# Changing a minibinder against an AcrR family transcriptional regulator

The target was an AcrR family transcriptional regulator from Thermomonosporaceae.

Target sequence: MGEVDERVLAMAARLFGRLGYDATTLEMVRGAAGAGAEDSVLLKSGKDELYLAVLRGLYEMESESLEAAYREGDGGIAGLHGLVDAFFDFVIDHPEFAAMWWQRGLKDASDLPPLEQDYPPPLLTYLAERPWPGLPGTLDRHFLSWIIVWTVSGFIHSGYPDETGRRRHADHRPTVALVRARLHDLVTRAV

Starting binder sequence: FDFKYPGFDPEQRKAVIFAYLEDHDEEEDKEYLEELEEHRGKMSEEDYQDILDIFEEAKEKYGR

This is the structural model for those sequences.
Amino acid sequence: MGEVDERVLAMAARLFGRLGYDATTLEMVRGAAGAGAEDSVLLKSGKDELYLAVLRGLYEMESESLEAAYREGDGGIAGLHGLVDAFFDFVIDHPEFAAMWWQRGLKDASDLPPLEQDYPPPLLTYLAERPWPGLPGTLDRHFLSWIIVWTVSGFIHSGYPDETGRRRHADHRPTVALVRARLHDLVTRAV
Amino acid sequence: FDFKYPGFDPEQRKAVIFAYLEDHDEEEDKEYLEELEEHRGKMSEEDYQDILDIFEEAKEKYGR
Repeated sequence: MGEVDERVLAMAARLFGRLGYDATTLEMVRGAAGAGAEDSVLLKSGKDELYLAVLRGLYEMESESLEAAYREGDGGIAGLHGLVDAFFDFVIDHPEFAAMWWQRGLKDASDLPPLEQDYPPPLLTYLAERPWPGLPGTLDRHFLSWIIVWTVSGFIHSGYPDETGRRRHADHRPTVALVRARLHDLVTRAV
Repeated sequence: FDFKYPGFDPEQRKAVIFAYLEDHDEEEDKEYLEELEEHRGKMSEEDYQDILDIFEEAKEKYGR
């Protein structure tokens, strides 16, 4: 992939995340990407192909992070906490993931052909479908995966009201540390 | 950056400028302002002030 197409993907991800598919135009992506954007193969492919390319890129990056954490893990509780951290860090680094996921739940991009493939986020694959010999067989790993997705994505997308009622976001490092720690506490208690 | 972005919807303008500025450093921000000043004569004063306001908001949002 060329440098201009990488820049176009990055700008498209930011715009789709902020405005949604329906409200984002190719002219906006070109404007944000700047010089050389007129040469982009991705821009020339159209908005639906660009949106799908952004989604595929996000899924690939998530999968790479989760694969690394899964391979470093022990297949048990410590490995599960490592997977949680890898997912948390990925969504912090790519907040457009959470935004686009929630937007589609609210019918954004509903007319897109072909429709987005019916994948769960890669986290579900790694926790629900991969071997975990060190976790109890009674653990509902499918539902736990959704709890993690909802919690992390909801926090990154919508923030966290602190004890004073002030809504804090991922740029407030003490709150990120708090939410991460509380998620880990819940995961420990669920196992 | 294309200051002549067609379809002046204020929400679209803000989103494009925020996306462009997100990963800038202070030197790149200075260069952006210099380019904005060079284009000032090609836009209304209302548009110029709007872009400047968006720039200041982006600096605060991104911790610069």

All structures and effects described here were predicted by computation, and none was measured.

## F18M

F18M was worth a look, because it left predicted binding about where it was. Phe18, in the binder's first helix, lay against the target's Arg18, and methionine did the same. An aromatic ring therefore seemed unnecessary for this contact. The starting design was kept.

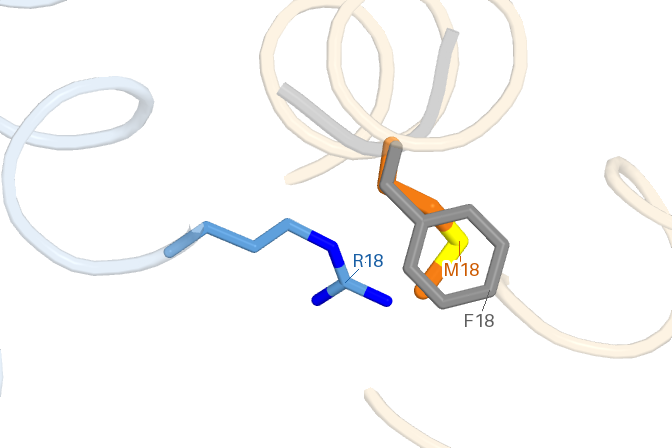
F18M beside target Arg18, with the old side chain in gray, the new one in orange and the target in blue. Dashes in these pictures mark polar contacts in a single prediction; some don't hold up in repeat predictions, and the text doesn't count them.

## A15I+A19V

Owing to A15I+A19V, the modelled complex weakened greatly. In the first helix, Ala15 had touched target Leu19, while Ala19 had met target Arg14 and Leu15. With branched side chains at both positions, the binder could not be placed reliably. Crowding was plausible, but this mutant could not show which change was responsible, and it was dropped.

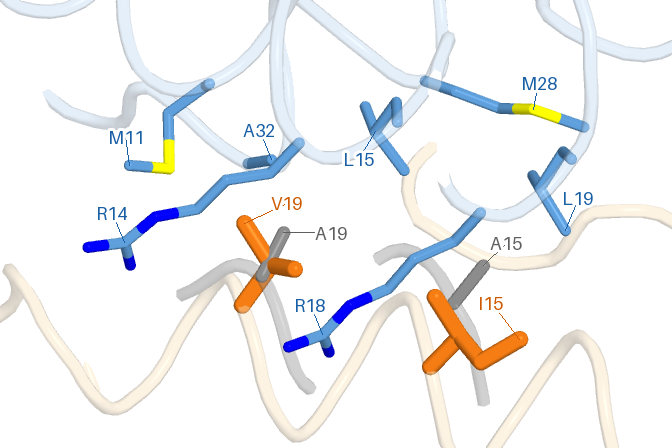
A15I+A19V among target Met11, Arg14, Leu15, Arg18, Leu19, Met28 and Ala32.

## A15I

The bottom line on A15I alone was much poorer predicted binding. Again no dependable pose emerged, so this change was enough to account for the previous result. Isoleucine would ordinarily suit a neighbor such as target Leu19, but here there was probably room for little more than alanine's methyl group. Ala15 stayed.

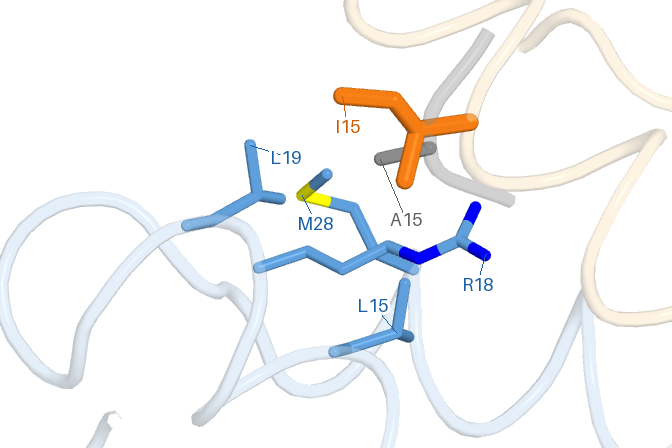
A15I near target Leu15, Arg18, Leu19 and Met28.

## F18M+A19V

With F18M+A19V, the binder was predicted to hold the target more firmly. Met18 maintained the contact with target Arg18. Val19 lacked alanine's backbone hydrogen bond to target Arg14, but still packed against Arg14 and Leu15 and now reached the target's Met11 and Ala32 as well.

Since F18M alone had been neutral, the gain probably came from valine filling this largely hydrophobic space better. Both changes were carried forward.

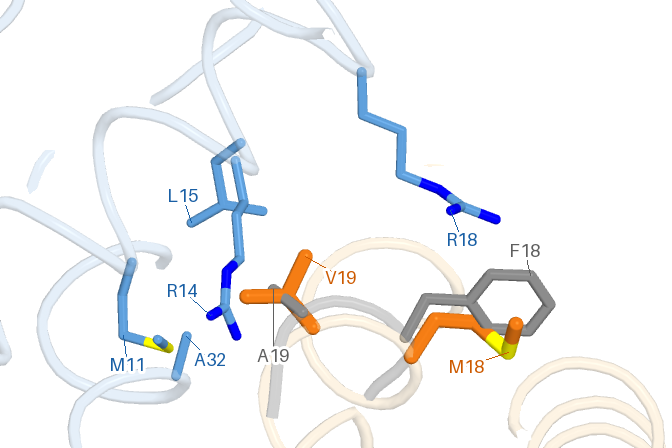
F18M+A19V with target Met11, Arg14, Leu15, Arg18 and Ala32.

## A15D

A15D likely made a far poorer binder than the best design so far. Ala15 had been touching target Arg18 and Leu19; aspartate retained only Leu19 and formed no salt bridge with the arginine. The binder's Phe8, Glu11 and Glu22 also lost packing against target Met28, Leu19 and Arg14, respectively. A larger, charged group in a tight hydrophobic spot may have displaced the helix. The change was discarded.

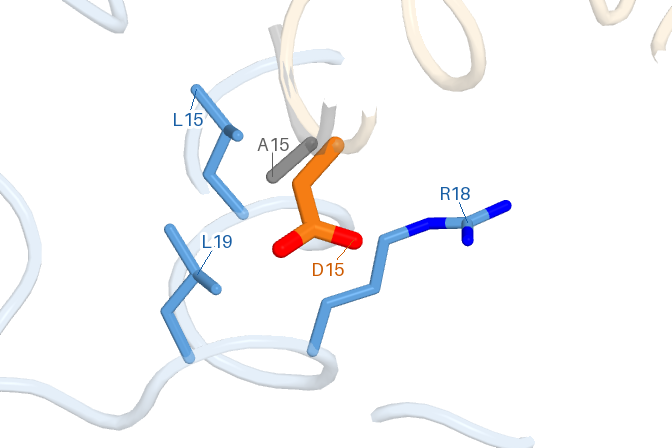
A15D beside target Leu15, Arg18 and Leu19.

## Y5F+H24Q

Y5F+H24Q was instructive, because it hardly moved predicted binding. Both positions lay in binder loops. Tyr5 had touched target Glu27 in the starting design, but by now neither position made a persistent contact, before or after the changes. The best design so far stood.

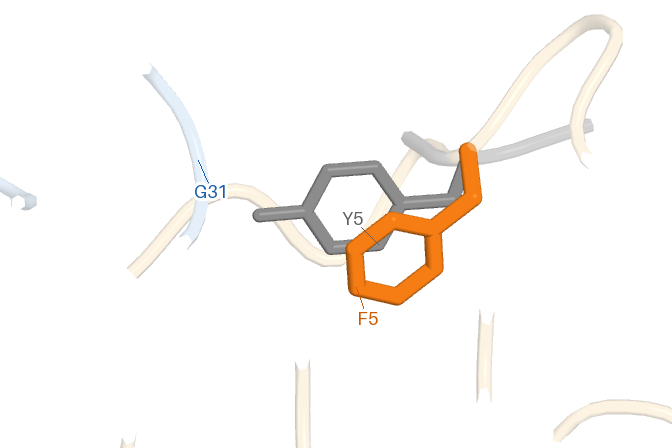
The Y5F change, with target Gly31.

## Y5F+Y32F

Owing to Y5F+Y32F, the predicted complex strengthened. Each change removed a hydroxyl group, one in a binder loop and the other in the second helix. Neither the old nor the new residues touched the target consistently, so the contacts did not explain the gain. The previous mutant hinted that Y32F mattered, but it was never tested alone. Both changes were retained.

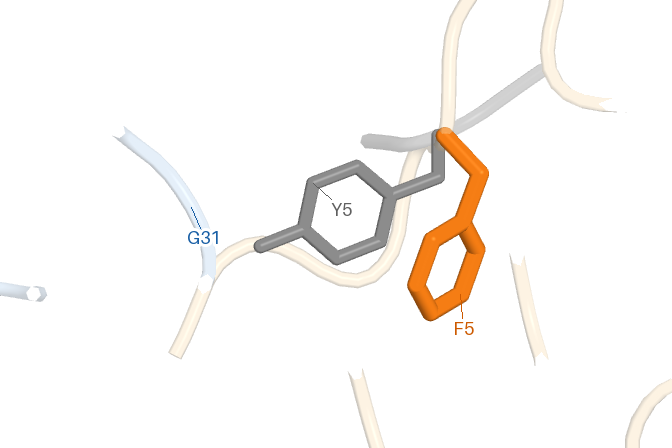
The Y5F change shown with target Gly31.

## E11I+V16I

The verdict on E11I+V16I was far weaker predicted binding. In the first helix, Glu11 had rested on target Leu19, whereas Ile11 found no steady partner. Ile16 touched target Met28 and Ala32, as valine had.

Elsewhere, the binder's Asp2 lost its salt bridge to target Arg30, and Gln12 its hydrogen bond to the backbone of target Ala23. Val19 gained a backbone hydrogen bond to target Arg14 but left Met11. These scattered effects suggested a shifted helix, though neither change could be singled out. Both were set aside.

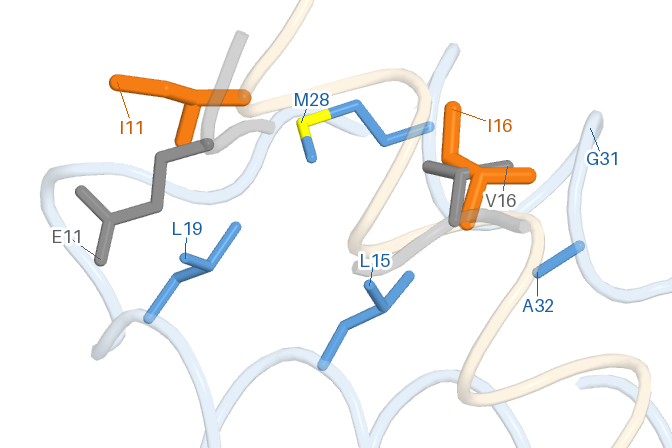
E11I+V16I near target Leu15, Leu19, Met28, Gly31 and Ala32.

## Q12V+D23W

With Q12V+D23W, the binder held the target much less firmly in the prediction, and its position became uncertain. Gln12, in the first helix, had hydrogen-bonded to the backbone of target Ala23 and packed against Met28. Asp23, in the following loop, had formed a salt bridge with target Arg14. Valine's side chain cannot hydrogen-bond and tryptophan carries no charge, so either loss could have mattered. Neither change was kept.

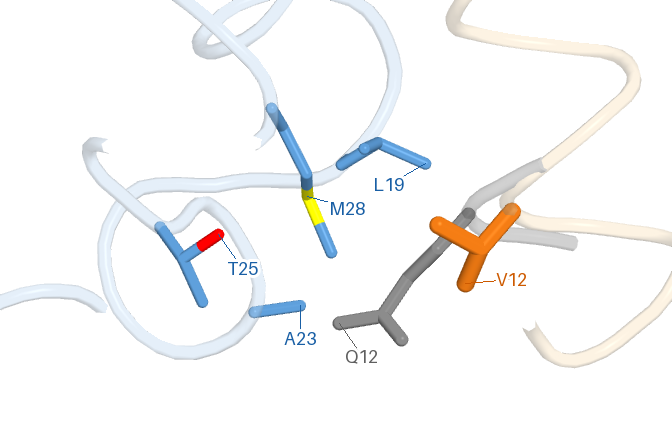
The Q12V change among target Leu19, Ala23, Thr25 and Met28.

## F8L+Q12N

F8L+Q12N likely gave a much poorer binder than the best design so far. The loop residue Phe8 had covered target Glu27 and Met28, but leucine reached only Met28. Asn12 also touched Met28, yet missed the Ala23 backbone, perhaps because asparagine is one methylene shorter than glutamine. The binder's Asp2, Glu11 and Met18 lost their contacts too. The share of each change was unclear, and the mutant was dropped.

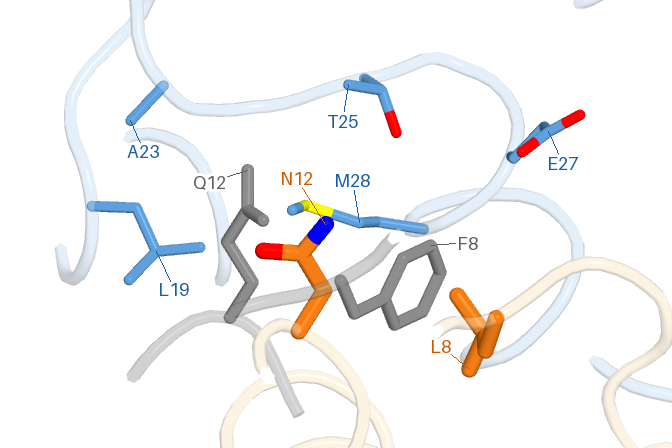
F8L+Q12N with target Leu19, Ala23, Thr25, Glu27 and Met28.

## Q12A

Q12A deserved attention, because it sharply impaired predicted binding on its own. Alanine still touched target Met28, but the hydrogen bond to Ala23 disappeared, as did the packing of binder Glu11 on target Leu19. Taken with the valine and asparagine mutants, this suggested that position 12 needed both glutamine's reach and its amide. Gln12 remained.

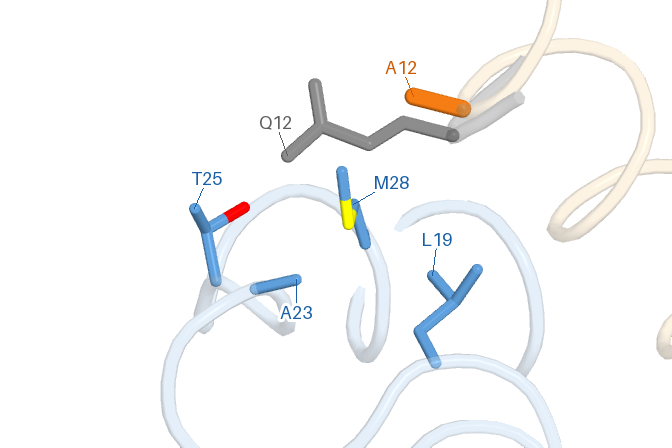
Q12A near target Leu19, Ala23, Thr25 and Met28.

## K61E

Owing to K61E, the modelled complex grew stronger. Lys61, in the binder's third helix, had placed a positive charge near target Arg18. Glutamate formed a salt bridge with that arginine instead. Turning repulsion into attraction was the likely reason for the gain, and this mutant became the best design so far.

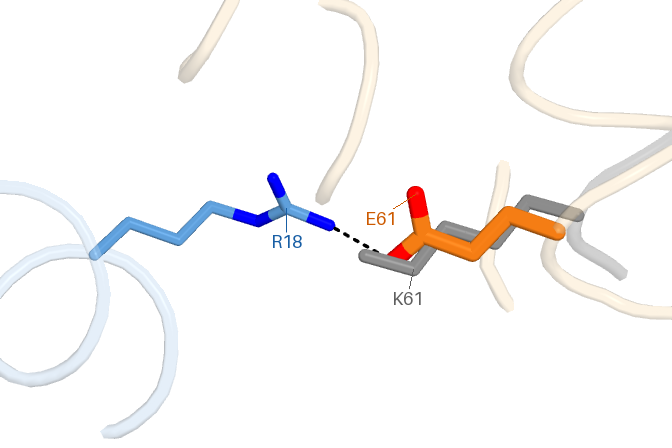
K61E beside target Arg18.

## V19I

For V19I, the bottom line was much poorer predicted binding. Val19 was then touching target Met11, Arg14 and Leu15; isoleucine kept these and added Ala32. The contacts alone therefore did not explain the decline. The extra carbon may have overfilled a space that valine fitted better than alanine, so Val19 was kept.

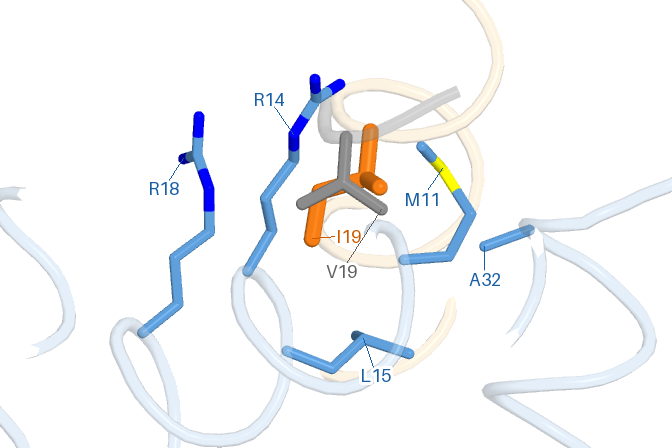
V19I among target Met11, Arg14, Leu15, Arg18 and Ala32.

## F1S+V19R

With F1S+V19R, the binder's predicted hold was far weaker, and no reliable pose was found. Phe1, at the amino terminus, had only grazed target Gly31. Arg19 brought a long, positive side chain to the spot lined by target Met11, Leu15 and the likewise positive Arg14. That made V19R the likelier cause, although it was not isolated. Both changes were discarded.

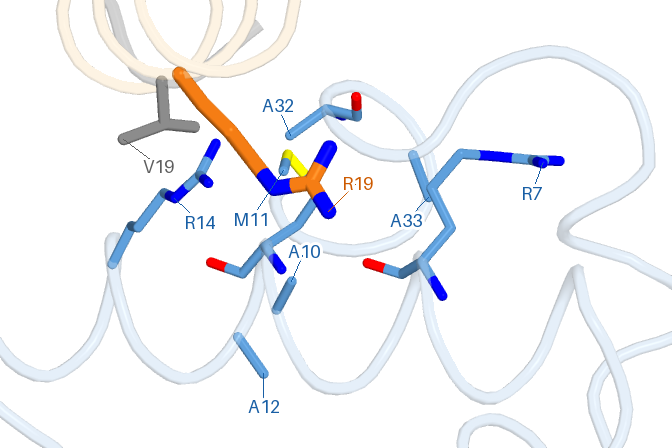
V19R laid onto the earlier design's pose, near target Arg7, Met11, Arg14 and Ala32.

## D2E+A15Q

D2E+A15Q likely produced a far poorer binder than the best design so far. In the opening loop, Glu2 preserved aspartate's salt bridge to target Arg30. Gln15 stayed on target Leu19 and added a hydrogen bond to Arg18, while binder Val19 picked up target Arg18 and Ala32.

However, Gln12 lost its bond to target Ala23, and Met18 slipped off target Arg18. Crowding at position 15 would fit the earlier mutants, though D2E could have contributed. Neither change was adopted.

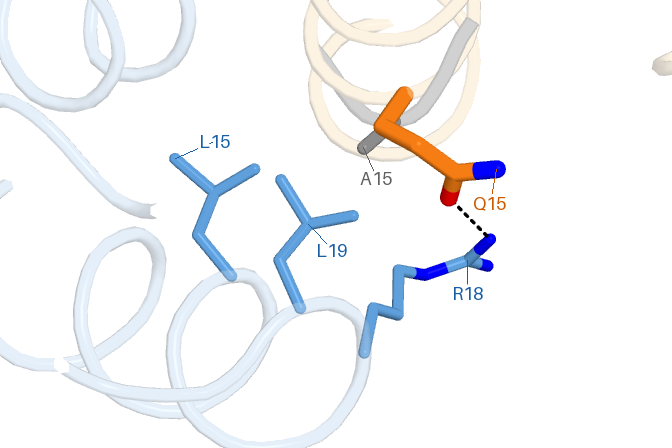
The A15Q change beside target Leu15, Arg18 and Leu19.

## F1T+A15P

F1T+A15P merited a look, because it severely impaired predicted binding and left no trustworthy pose. Threonine replaced a residue that had merely brushed target Gly31, and proline replaced the alanine facing target Leu19. Proline is bulkier and lacks the backbone NH that a helix needs, so it may have distorted the first helix, although it was not tested alone. The mutant was dropped.

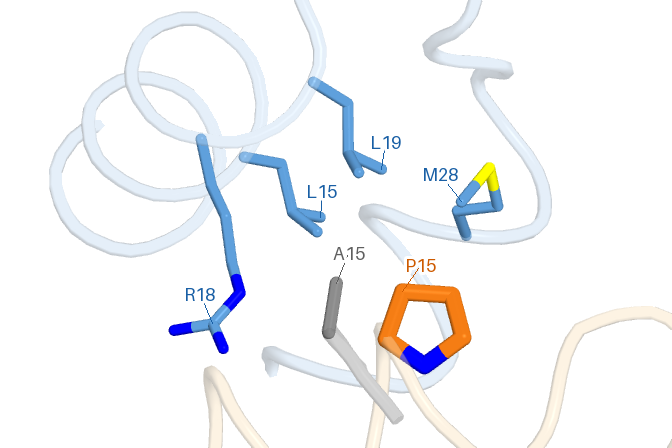
The A15P change near target Leu15, Arg18, Leu19 and Met28.

## The resulting design

The best design overall carried Y5F+F18M+A19V+Y32F+K61E. It was predicted to bind far better than the starting design, with a confidently modelled interface.

Final binder sequence: FDFKFPGFDPEQRKAVIMVYLEDHDEEEDKEFLEELEEHRGKMSEEDYQDILDIFEEAKEEYGR

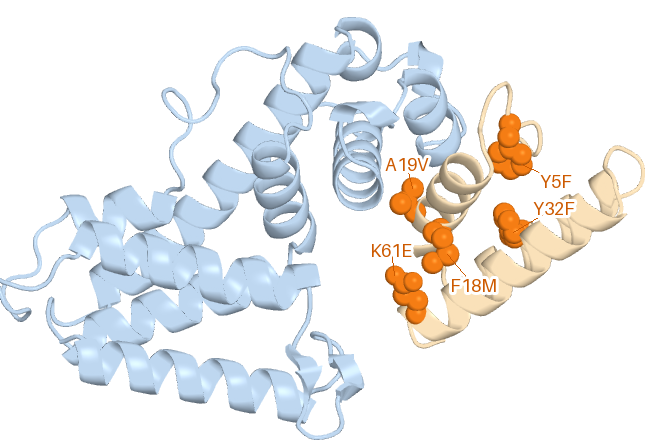
The final complex, with the target in pale blue, the binder in pale orange and the side chains that differ from the start as orange spheres.

## What this target wants from a binder

The predictions favored a first helix closely fitted to the target's Met11, Leu15, Leu19, Met28 and Ala32. Binder position 15 did best as alanine, position 19 as valine, and position 12 as glutamine reaching the backbone of target Ala23. Phe8, Glu11, Val16 and Tyr20 supplied further packing, although their individual importance was not established. Position 18 accepted phenylalanine or methionine.

Around this core, the models favored acidic residues facing the target's arginines: Asp2 at Arg30, Glu22 and Asp23 at Arg14, and Glu61 at Arg18, which also hydrogen-bonded to binder Tyr62. Of these pairings, only Glu61 was tested by a single change.

The predictions argued against anything larger than alanine at position 15 or valine at position 19, a shorter side chain at position 12, and a positive charge at position 61. An added contact did not make up for a poor fit.